Biochemist: How does a binder grip a surface rich in serines, histidines and charged side chains, groups that water already satisfies well? That is the problem at this site on a winged helix-turn-helix domain-containing protein from Methanobrevibacter. The binder is a nanobody of 119 residues.

The target sequence: MLFDIPLCTIIEDEEISDEELEKLLDELEDLTDEKQDMEIISLLSRSKKRLEVLESLKNENKIPSVISKDINDSSHHISKYLKTLKESGLVVCLNENDKRYRYYSITPKGTKYLNIVKNKK

The starting nanobody: EVQLLESGGGLVQPGGSLRLSCAASGRIDGFDALAWFRQAPGKERELVSEINRGGGTNYADSVKGRFTISRDNSKNTLYLQMNSLKPEDTAVYYCNALVESPEGPVDYWGQGTLVTVSS

Here is the predicted structure of the unmutated complex.
């Protein structure tokens, strides 16, 4: 009744080599990167304000009230945009010695996608 | 936890005025922004006005020139002066405080006060 199981087990073991496993892991990594690219591009393309926030941070770190002035939007809206940008890895919140102020910085990933979306003309 | 308590809502005729107040349990100079939001029946909650830590103010286009946000740190109170009220200003008005943290922004909300503008 169970005599076929050992043969199937041996065949399954022979089907998985170290090279095949490494190739499969590389393919999964590529698919994950492609999905992330599509999600980030969609996020930025659907929201001019989030793109403006990234541009505001392009050359210097800023607190939300300065970003608010730069793009003429409320600090409440800016903080909401920053949260979604941070969740996507496009900005980081810096820990400063003065805990009353939270500076934000664009990440290398944020710069990459900012350039991609701006160059889609 | 921060507690916010609104007052000053009521029934007013078109063209009238009301002043909303929001008393805070935490110091209002410790928040990154203070704001008034409103929600009319069947509509989404919208930002009406904000005053941030840097002293910058923002107003929804529909209320510019009619509404004025202010704060009094000595009384730990946020105000909204509403002049030239219109029926479309009818809504529940909410006080809001925004606090930035390394983990992201945190909103604190009051329970709301009803403003009705009707003939």
């Amino acid at each position: 009744m169970l005599f076929d199981i050992p043969l199937c087990t041996i065949i399954e073991d022979e089907e998985i080599s170290d090279e095949e496993l490494e190739k499969l892991l590389d393919e999964l990594e590529d698919l994950t990167d492609e999905k992330q690219d599509m999600e980030i591009i969609s996020l930025l393309s659907r929201s001019k304000k989030r793109l403006e926030v990234l541009e505001s941070l392009k050359n210097e770190n800023k607190i939300p009230s300065v970003i608010s002035k730069d793009i003429n939007d409320s600090s409440h809206h800016i903080s909401k945009y920053l949260k979604t940008l941070k969740e996507s890895g496009l900005v980081v919140c810096l820990n400063e010695n003065d805990k009353r102020y939270r500076y934000y910085s664009i990440t290398p990933k944020g710069t990459k996608y900012l350039n991609i979306v701006k160059n889609k003309k | 936890e921060v507690q916010l308590l609104e007052s000053g809502g009521g029934l007013v005729q078109p063209g009238g005025s009301l002043r909303l107040s929001c008393a805070a349990s935490g110091r209002i100079d410790g928040f990154d922004a203070l704001a008034w939001f409103r929600q009319a029946p069947g509509k989404e909650r919208e930002l009406v006005s904000e005053i941030n830590r840097g002293g910058g103010t923002n107003y929804a286009d529909s209320v510019k020139g009619r509404f004025t946000i202010s704060r009094d740190n000595s009384k730990n109170t946020l105000y909204l002066q509403m002049n030239s009220l219109k029926p479309e200003d009818t809504a529940v008005y909410y006080c809001n405080a925004l606090v930035e943290s390394p983990e992201g922004p945190v909103d604190y909300w009051g329970q709301g006060t009803l403003v009705t503008v009707s003939s």

Structural biologist: Polar groups buried there need new partners to replace the water they lose. All the structures and outcomes here come from computational prediction, with no experiment behind them. Numbering runs sequentially along each chain, not by an antibody scheme.

Biochemist: Estimate whether N58Y/S101E improves, impairs or maintains binding relative to the start.

Structural biologist: It likely improves predicted binding. The start has no reliable docking geometry, whereas this mutant does. Tyr58 in CDR2 rests against the target's loop residues Asp73 and Ser74, and Glu101 in CDR3 just grazes the target's Arg102. The ring may supply a broad contact surface and the acid some charge attraction, but their contributions can't be separated. Both are carried forward.

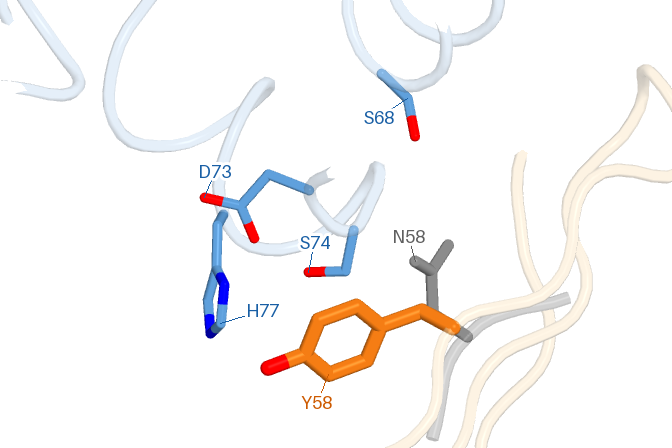
N58Y near target residues Asp73, Ser74 and His77, with the old side chain gray, the new one orange and the target's residues blue. In every panel, a dashed line is a polar contact in that particular model; the text follows the consensus of the predictions, so the two can differ.

Biochemist: Tell me if E50D/L98I compromises binding.

Structural biologist: Yes, predicted binding is compromised. Glu50 in CDR2 hydrogen-bonds to the target's backbone at Ser75 and His76 and to the His76 side chain, while Leu98 in CDR3 nestles against the same residues. The mutant can't be placed with confidence. Aspartate may fall short, or isoleucine's branch may fit poorly.

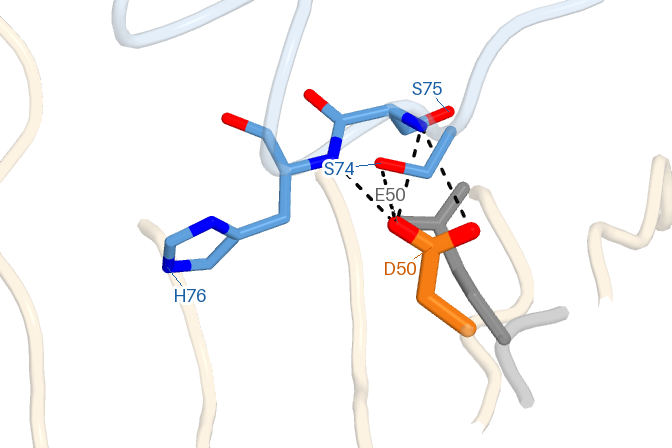
E50D beside target residues Ser74, Ser75 and His76.

Biochemist: Would A33G/L98E be a stronger or a weaker candidate?

Structural biologist: Much weaker, the prediction suggests, with no dependable pose. Ala33 in CDR1 only brushes the target's Ser75 and His76, where Leu98 makes fuller contact. Glutamate could put a charge where a nonpolar group belongs, and glycine could loosen CDR1.

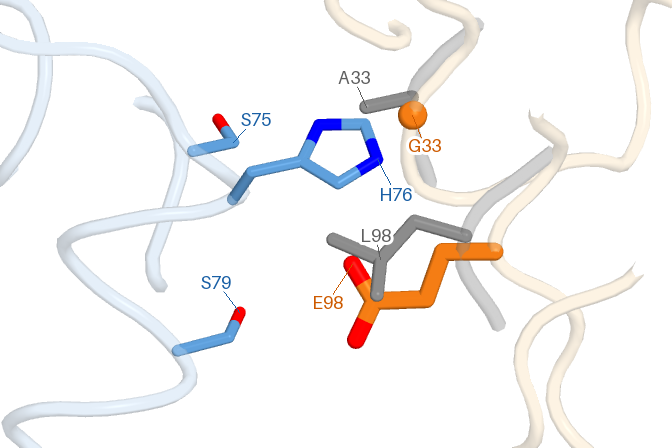
L98E and A33G laid onto the earlier design's pose, near target residues Ser75, His76 and Ser79.

Biochemist: Evaluate A35T/L98Y against the best design so far.

Structural biologist: It probably underperforms by a wide margin, and the modelled placement becomes uncertain. The binder's Ala35 sits at the edge of the target's His76, which Leu98 also contacts. Both replacements are bigger, so crowding around that histidine is plausible.

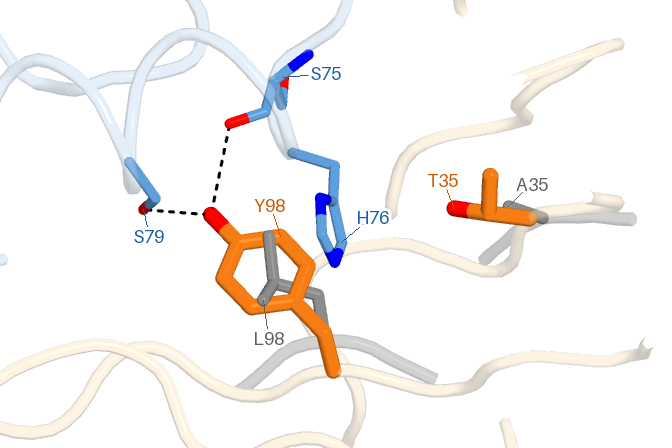
L98Y and A35T near target residues Ser75, His76 and Ser79.

Biochemist: Is R53Y/D107L an upgrade?

Structural biologist: No, it's a predicted sideways move, and neither mutation is kept. In CDR2, Arg53 lies against the target's Tyr101, while Tyr53 meets the target's Arg100 instead. In CDR3, Asp107 hydrogen-bonds to the target's His76, which Leu107 hardly reaches. A gain might offset a loss, or both effects might be small.

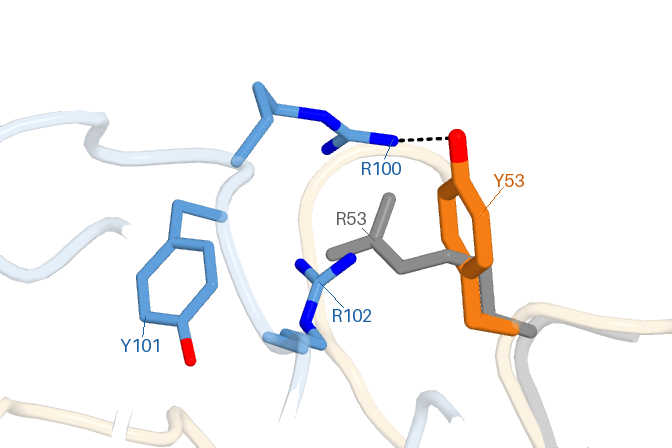
R53Y beside target residues Arg100, Tyr101 and Arg102.

Biochemist: Does P105V improve, impair or maintain binding?

Structural biologist: It likely impairs it, by the prediction. Pro105 in CDR3 leans on the target's helical residues Ser79 and Lys83, and with valine the docking is no longer trustworthy. Since valine is also small and nonpolar, I infer that proline's ring shape or its restraint on the backbone matters.

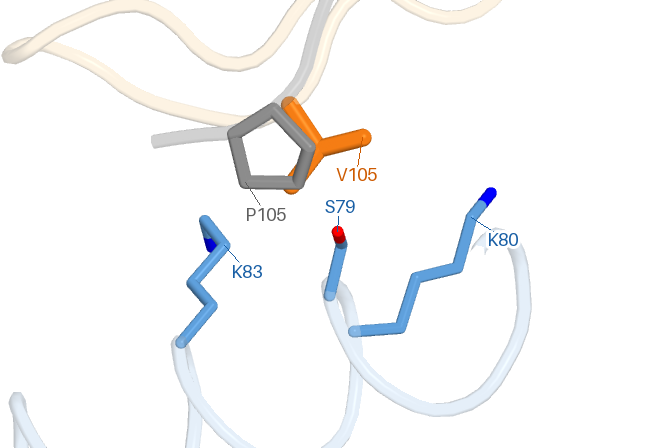
P105V beside target residues Ser79, Lys80 and Lys83.

Biochemist: Does R53S/L98D compromise binding?

Structural biologist: Yes, severely in the model, which finds no convincing pose. The mutations remove the arginine that meets the target's Tyr101 and the leucine that covers its Ser75 and His76. Aspartate is costly to bury, so I suspect it, though the serine may contribute.

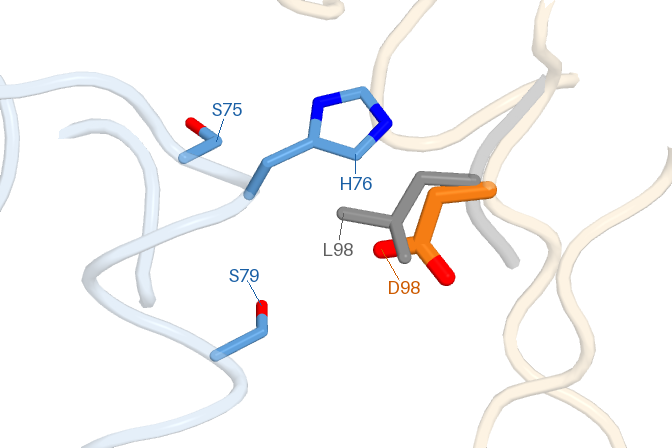
L98D laid onto the earlier design's pose, near target residues Ser75, His76 and Ser79.

Biochemist: Would L98S alone make a stronger or a weaker candidate?

Structural biologist: Weaker, it seems, and again the predicted docking is unreliable. This mutant isolates the binder's position 98. Serine probably leaves a gap over the target's Ser75 and His76. Taken with the other replacements, even isoleucine, that suggests a need for leucine's particular shape as well as its nonpolar character.

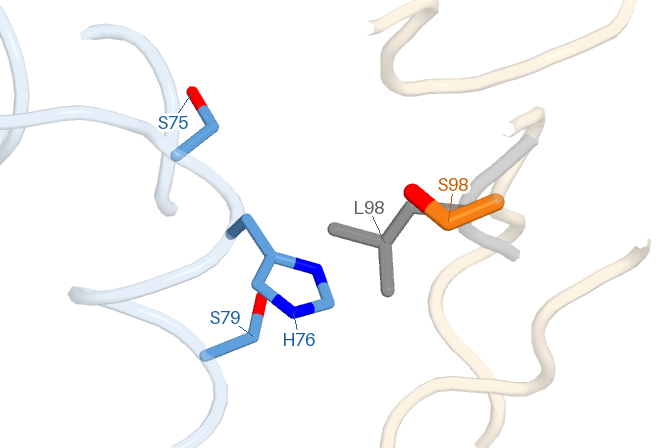
L98S near target residues Ser75, His76 and Ser79.

Biochemist: How does R53I/E100L compare with the best design so far?

Structural biologist: It probably outperforms it in predicted binding. Ile53 gives up arginine's contact with the target's Tyr101 and lightly touches its Ser65. In CDR3, Glu100 contacts the target's Pro64 and hydrogen-bonds to its Ser79. Leu100 keeps the first, loses the second and gains a backbone hydrogen bond with the target's Arg102. A nonpolar side chain plausibly suits proline better, but the credit belongs to the pair, and both stay.

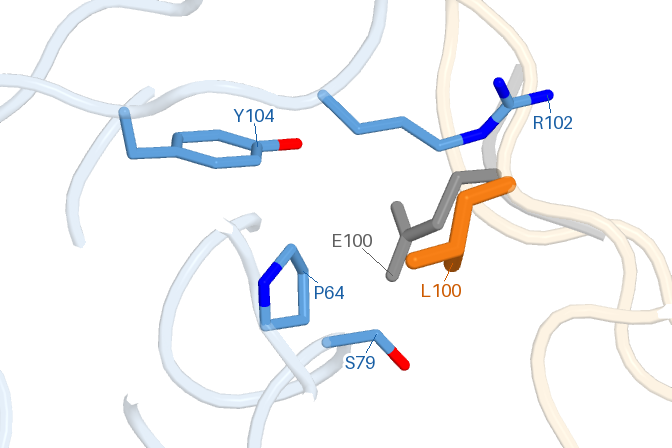
E100L among target residues Pro64, Ser79, Arg102 and Tyr104.

Biochemist: Is D107N an upgrade?

Structural biologist: No, it's a predicted downgrade. Asp107 hydrogen-bonds to the target's His76, whereas the similarly sized asparagine only skims it. The carboxylate may be the better partner for histidine. The bond doesn't look indispensable, though, because the mutant combining D107L with R53Y holds level without it.

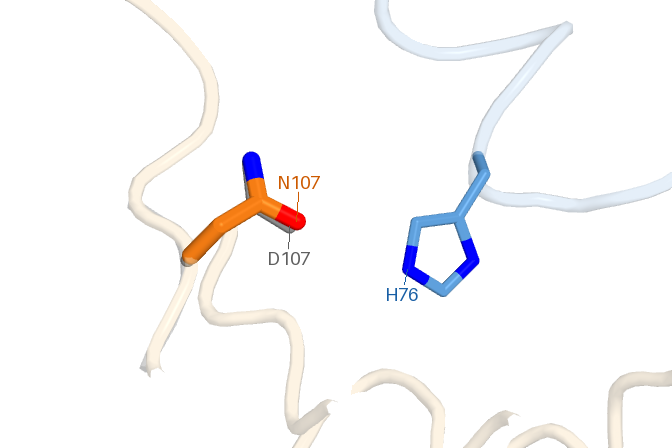
D107N beside target residue His76.

Biochemist: Estimate the effect of P102Y on binding.

Structural biologist: It likely improves modelled binding. Pro102 in CDR3 contacts only the target's Glu96. Tyrosine retains that, extends to Cys93 on a target strand and adds a backbone hydrogen bond with the target's Lys86. The larger, flat side chain seems to cover surface that proline can't reach. It joins the best design so far.

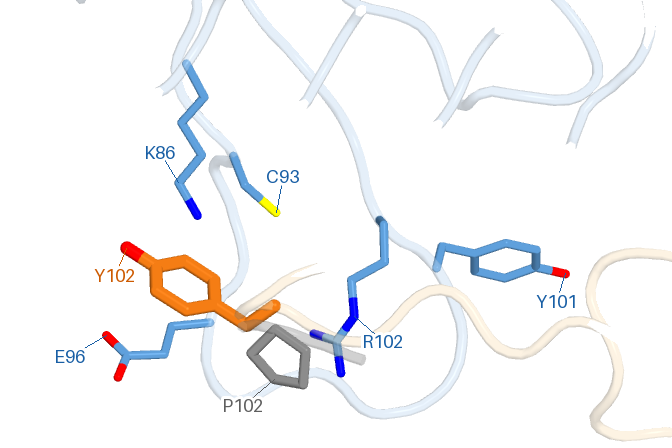
P102Y among target residues Lys86, Cys93, Glu96 and Arg102.

Biochemist: Tell me if E101Y compromises binding.

Structural biologist: Yes, binding is expected to suffer. Glu101 has only a glancing contact with the target's Arg102. The new tyrosine lies against the target's Lys99, but the binder's neighbouring Tyr102 loses its contact with the target's Cys93. That shift, or the loss of negative charge near basic residues, may outweigh the new contact.

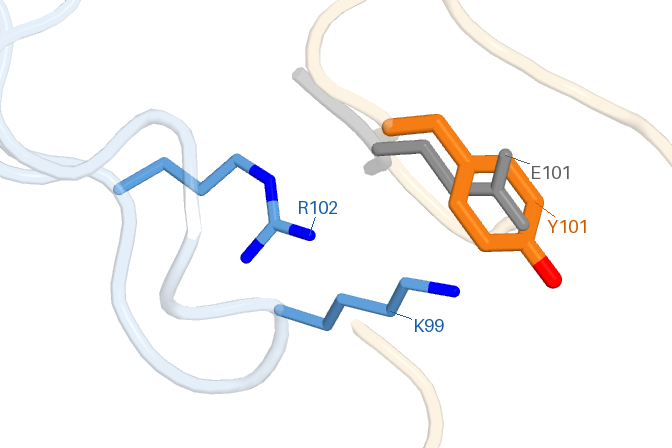
E101Y near target residues Lys99 and Arg102.

Biochemist: Would L100R/D107G be a stronger or a weaker candidate?

Structural biologist: Far weaker, it seems, with no credible modelled pose. The binder gives up both the leucine against the target's Pro64 and the aspartate bonded to its His76. Arginine may be repelled by the target's basic loop around Arg102, and glycine may slacken CDR3. Either could be responsible.

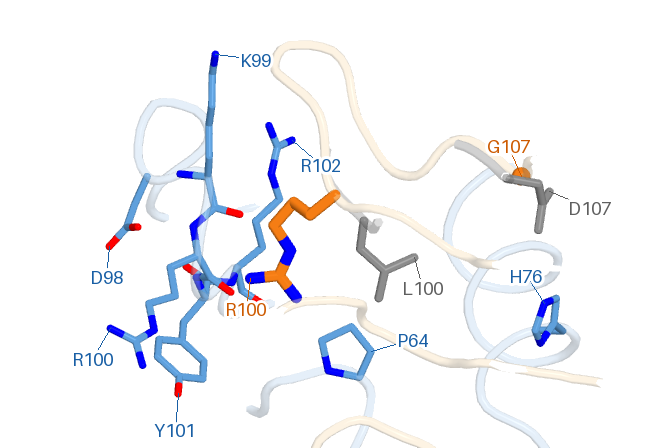
L100R and D107G with target residues including Pro64, His76 and Arg102.

Biochemist: Evaluate Y102R against the best design so far.

Structural biologist: It probably underperforms in predicted binding. Arginine still meets the target's Glu96, but the contact with its Cys93 and the backbone hydrogen bond with its Lys86 both disappear. An opposite charge beside the glutamate apparently can't replace tyrosine's fit.

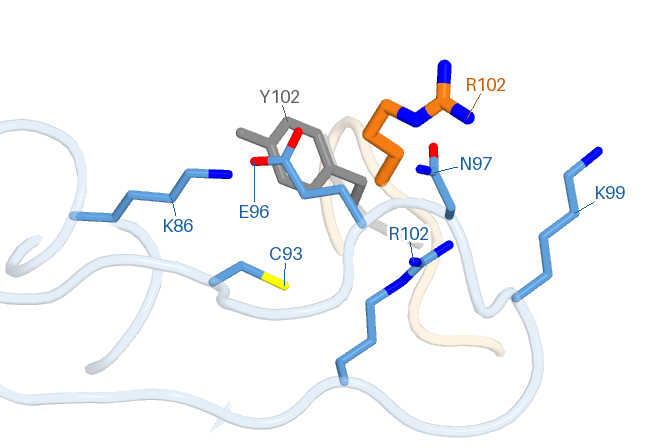
Y102R among target residues Lys86, Cys93, Glu96 and Arg102.

Biochemist: Is E101L an upgrade?

Structural biologist: No, the prediction makes it a downgrade. Leucine and glutamate both merely graze the target's Arg102, so the contacts don't explain it. With tyrosine also losing here, I infer that the negative charge helps, as it can act without close contact.

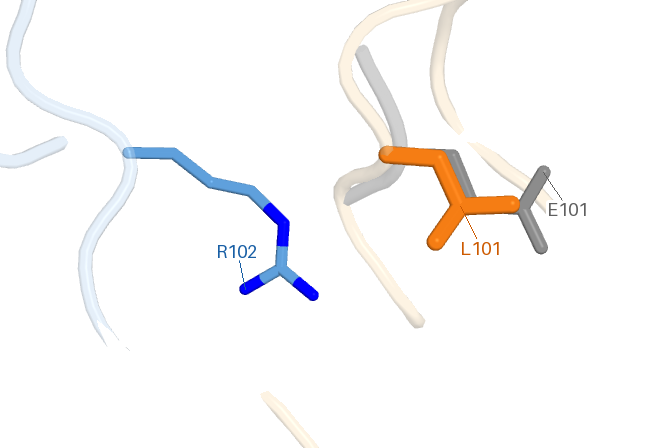
E101L beside target residue Arg102.

Biochemist: Does E50S improve, impair or maintain binding?

Structural biologist: It likely impairs predicted binding greatly, leaving the placement unresolved. Glu50 lies along the target's Ser74 and Ser75 and hydrogen-bonds to the backbone of Ser75 and His76, as well as the histidine side chain. Backbone amides at the start of a helix often welcome a carboxylate. Serine lacks both the charge and the reach, and the earlier mutant with aspartate is consistent with reach mattering.

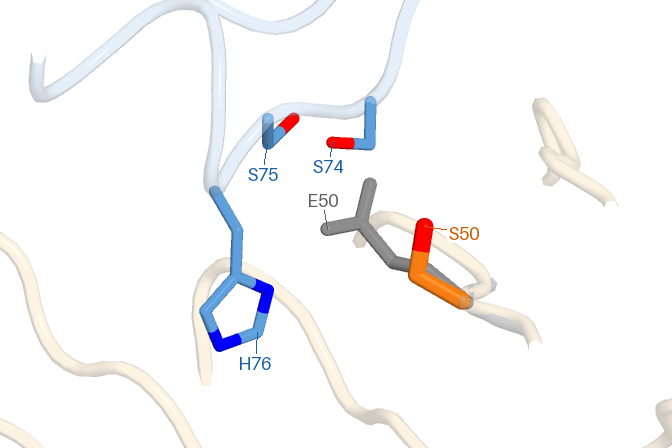
E50S laid onto the earlier design's pose, near target residues Ser74, Ser75 and His76.

Biochemist: Does L100I compromise binding?

Structural biologist: It doesn't; it's predicted to strengthen it. Isoleucine keeps the contact with the target's Pro64 and the backbone hydrogen bond with its Arg102, and also reaches its Ser79. The binder's Tyr102 now settles against the target's Lys86 too. Branching nearer the backbone may fill this space better and adjust the loop. Ile100 is carried forward.

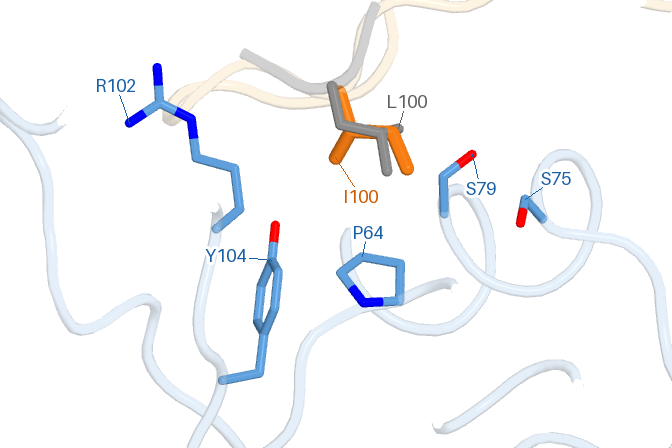
L100I among target residues Pro64, Ser79, Arg102 and Tyr104.

Biochemist: Would N52A/Y102F be a stronger or a weaker candidate?

Structural biologist: Weaker, the model suggests. Asn52 in CDR2 hydrogen-bonds to the target's Ser75, while alanine only brushes Ser65 and Ser75, although the binder's Glu50 gains a bond to that same Ser75. Phenylalanine preserves tyrosine's contacts with the target's Lys86, Cys93 and Glu96. That points toward the loss of asparagine, without clearing the missing hydroxyl.

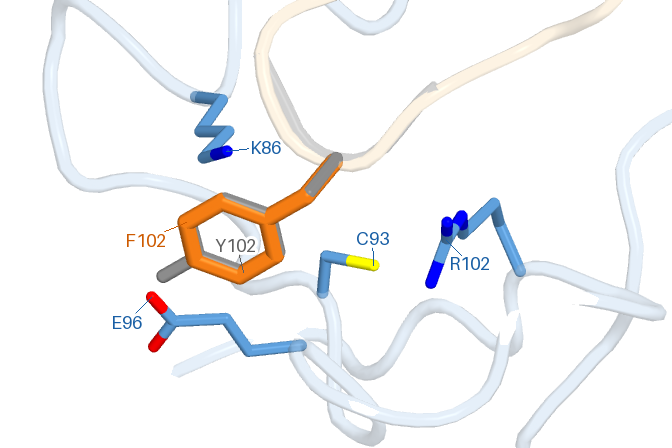
Y102F among target residues Lys86, Cys93, Glu96 and Arg102.

Biochemist: How does A33V/Y102W compare with the best design so far?

Structural biologist: It probably underperforms badly, and the predicted complex becomes doubtful. Valine adds bulk where Ala33 just reaches the target's Ser75 and His76. Tryptophan may be too large for tyrosine's place by the target's Lys86, Cys93 and Glu96. I can't assign the loss to either alone.

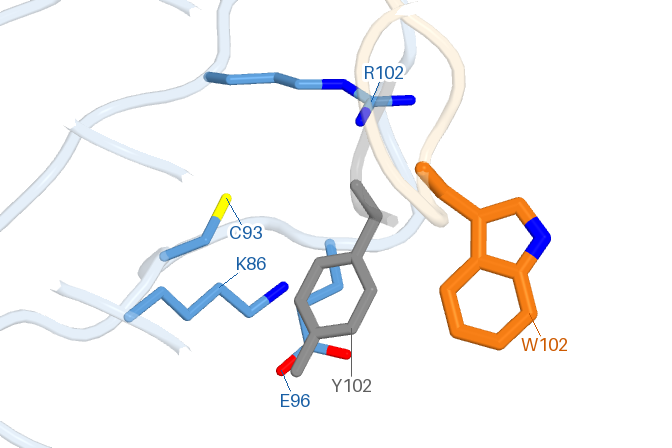
Y102W among target residues Lys86, Cys93, Glu96 and Arg102.

Biochemist: Which design is best overall?

Structural biologist: The one carrying R53I/N58Y/E100I/S101E/P102Y. Its predicted binding is far better than the start's, and its interface is modelled with confidence.

The final sequence: EVQLLESGGGLVQPGGSLRLSCAASGRIDGFDALAWFRQAPGKERELVSEINIGGGTYYADSVKGRFTISRDNSKNTLYLQMNSLKPEDTAVYYCNALVIEYEGPVDYWGQGTLVTVSS

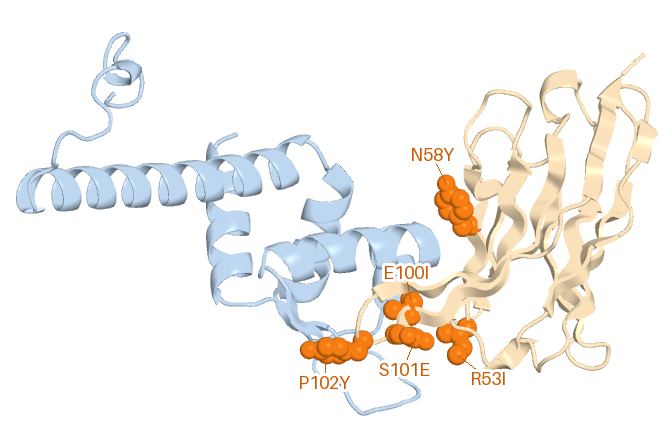
The whole final complex, with the target pale blue, the binder pale orange and side chains that differ from the start as orange spheres.

Biochemist: What does this target want from a binder?

Structural biologist: The predictions favor a close, partly polar fit around the target's Ser75 and His76. The binder's Glu50 supplies a long acidic side chain for the backbone and histidine there, and Leu98 provides nonpolar cover. Asn52 hydrogen-bonds to the serine, and Asn96 and Asp107 to the histidine. The framework helps, with Phe37 against the target's His76 and Leu47 against its His77, while Tyr58 spreads over the target's Asp73, Ser74 and His77.

Along CDR3, they favor a branched nonpolar Ile100 between the target's Pro64 and Ser79, and an acidic Glu101 near its basic loop. They also favor an aromatic Tyr102 across the target's Lys86, Cys93 and Glu96, and a rigid Pro105 against its Ser79 and Lys83.

They argue against shortening the binder's Glu50, replacing Leu98 or Pro105, neutralizing Glu101, or putting arginine at 102 or asparagine at 107. Arginine at 100, tryptophan at 102 and changes to Ala33 or Ala35 also look risky, though those appear only alongside other mutations.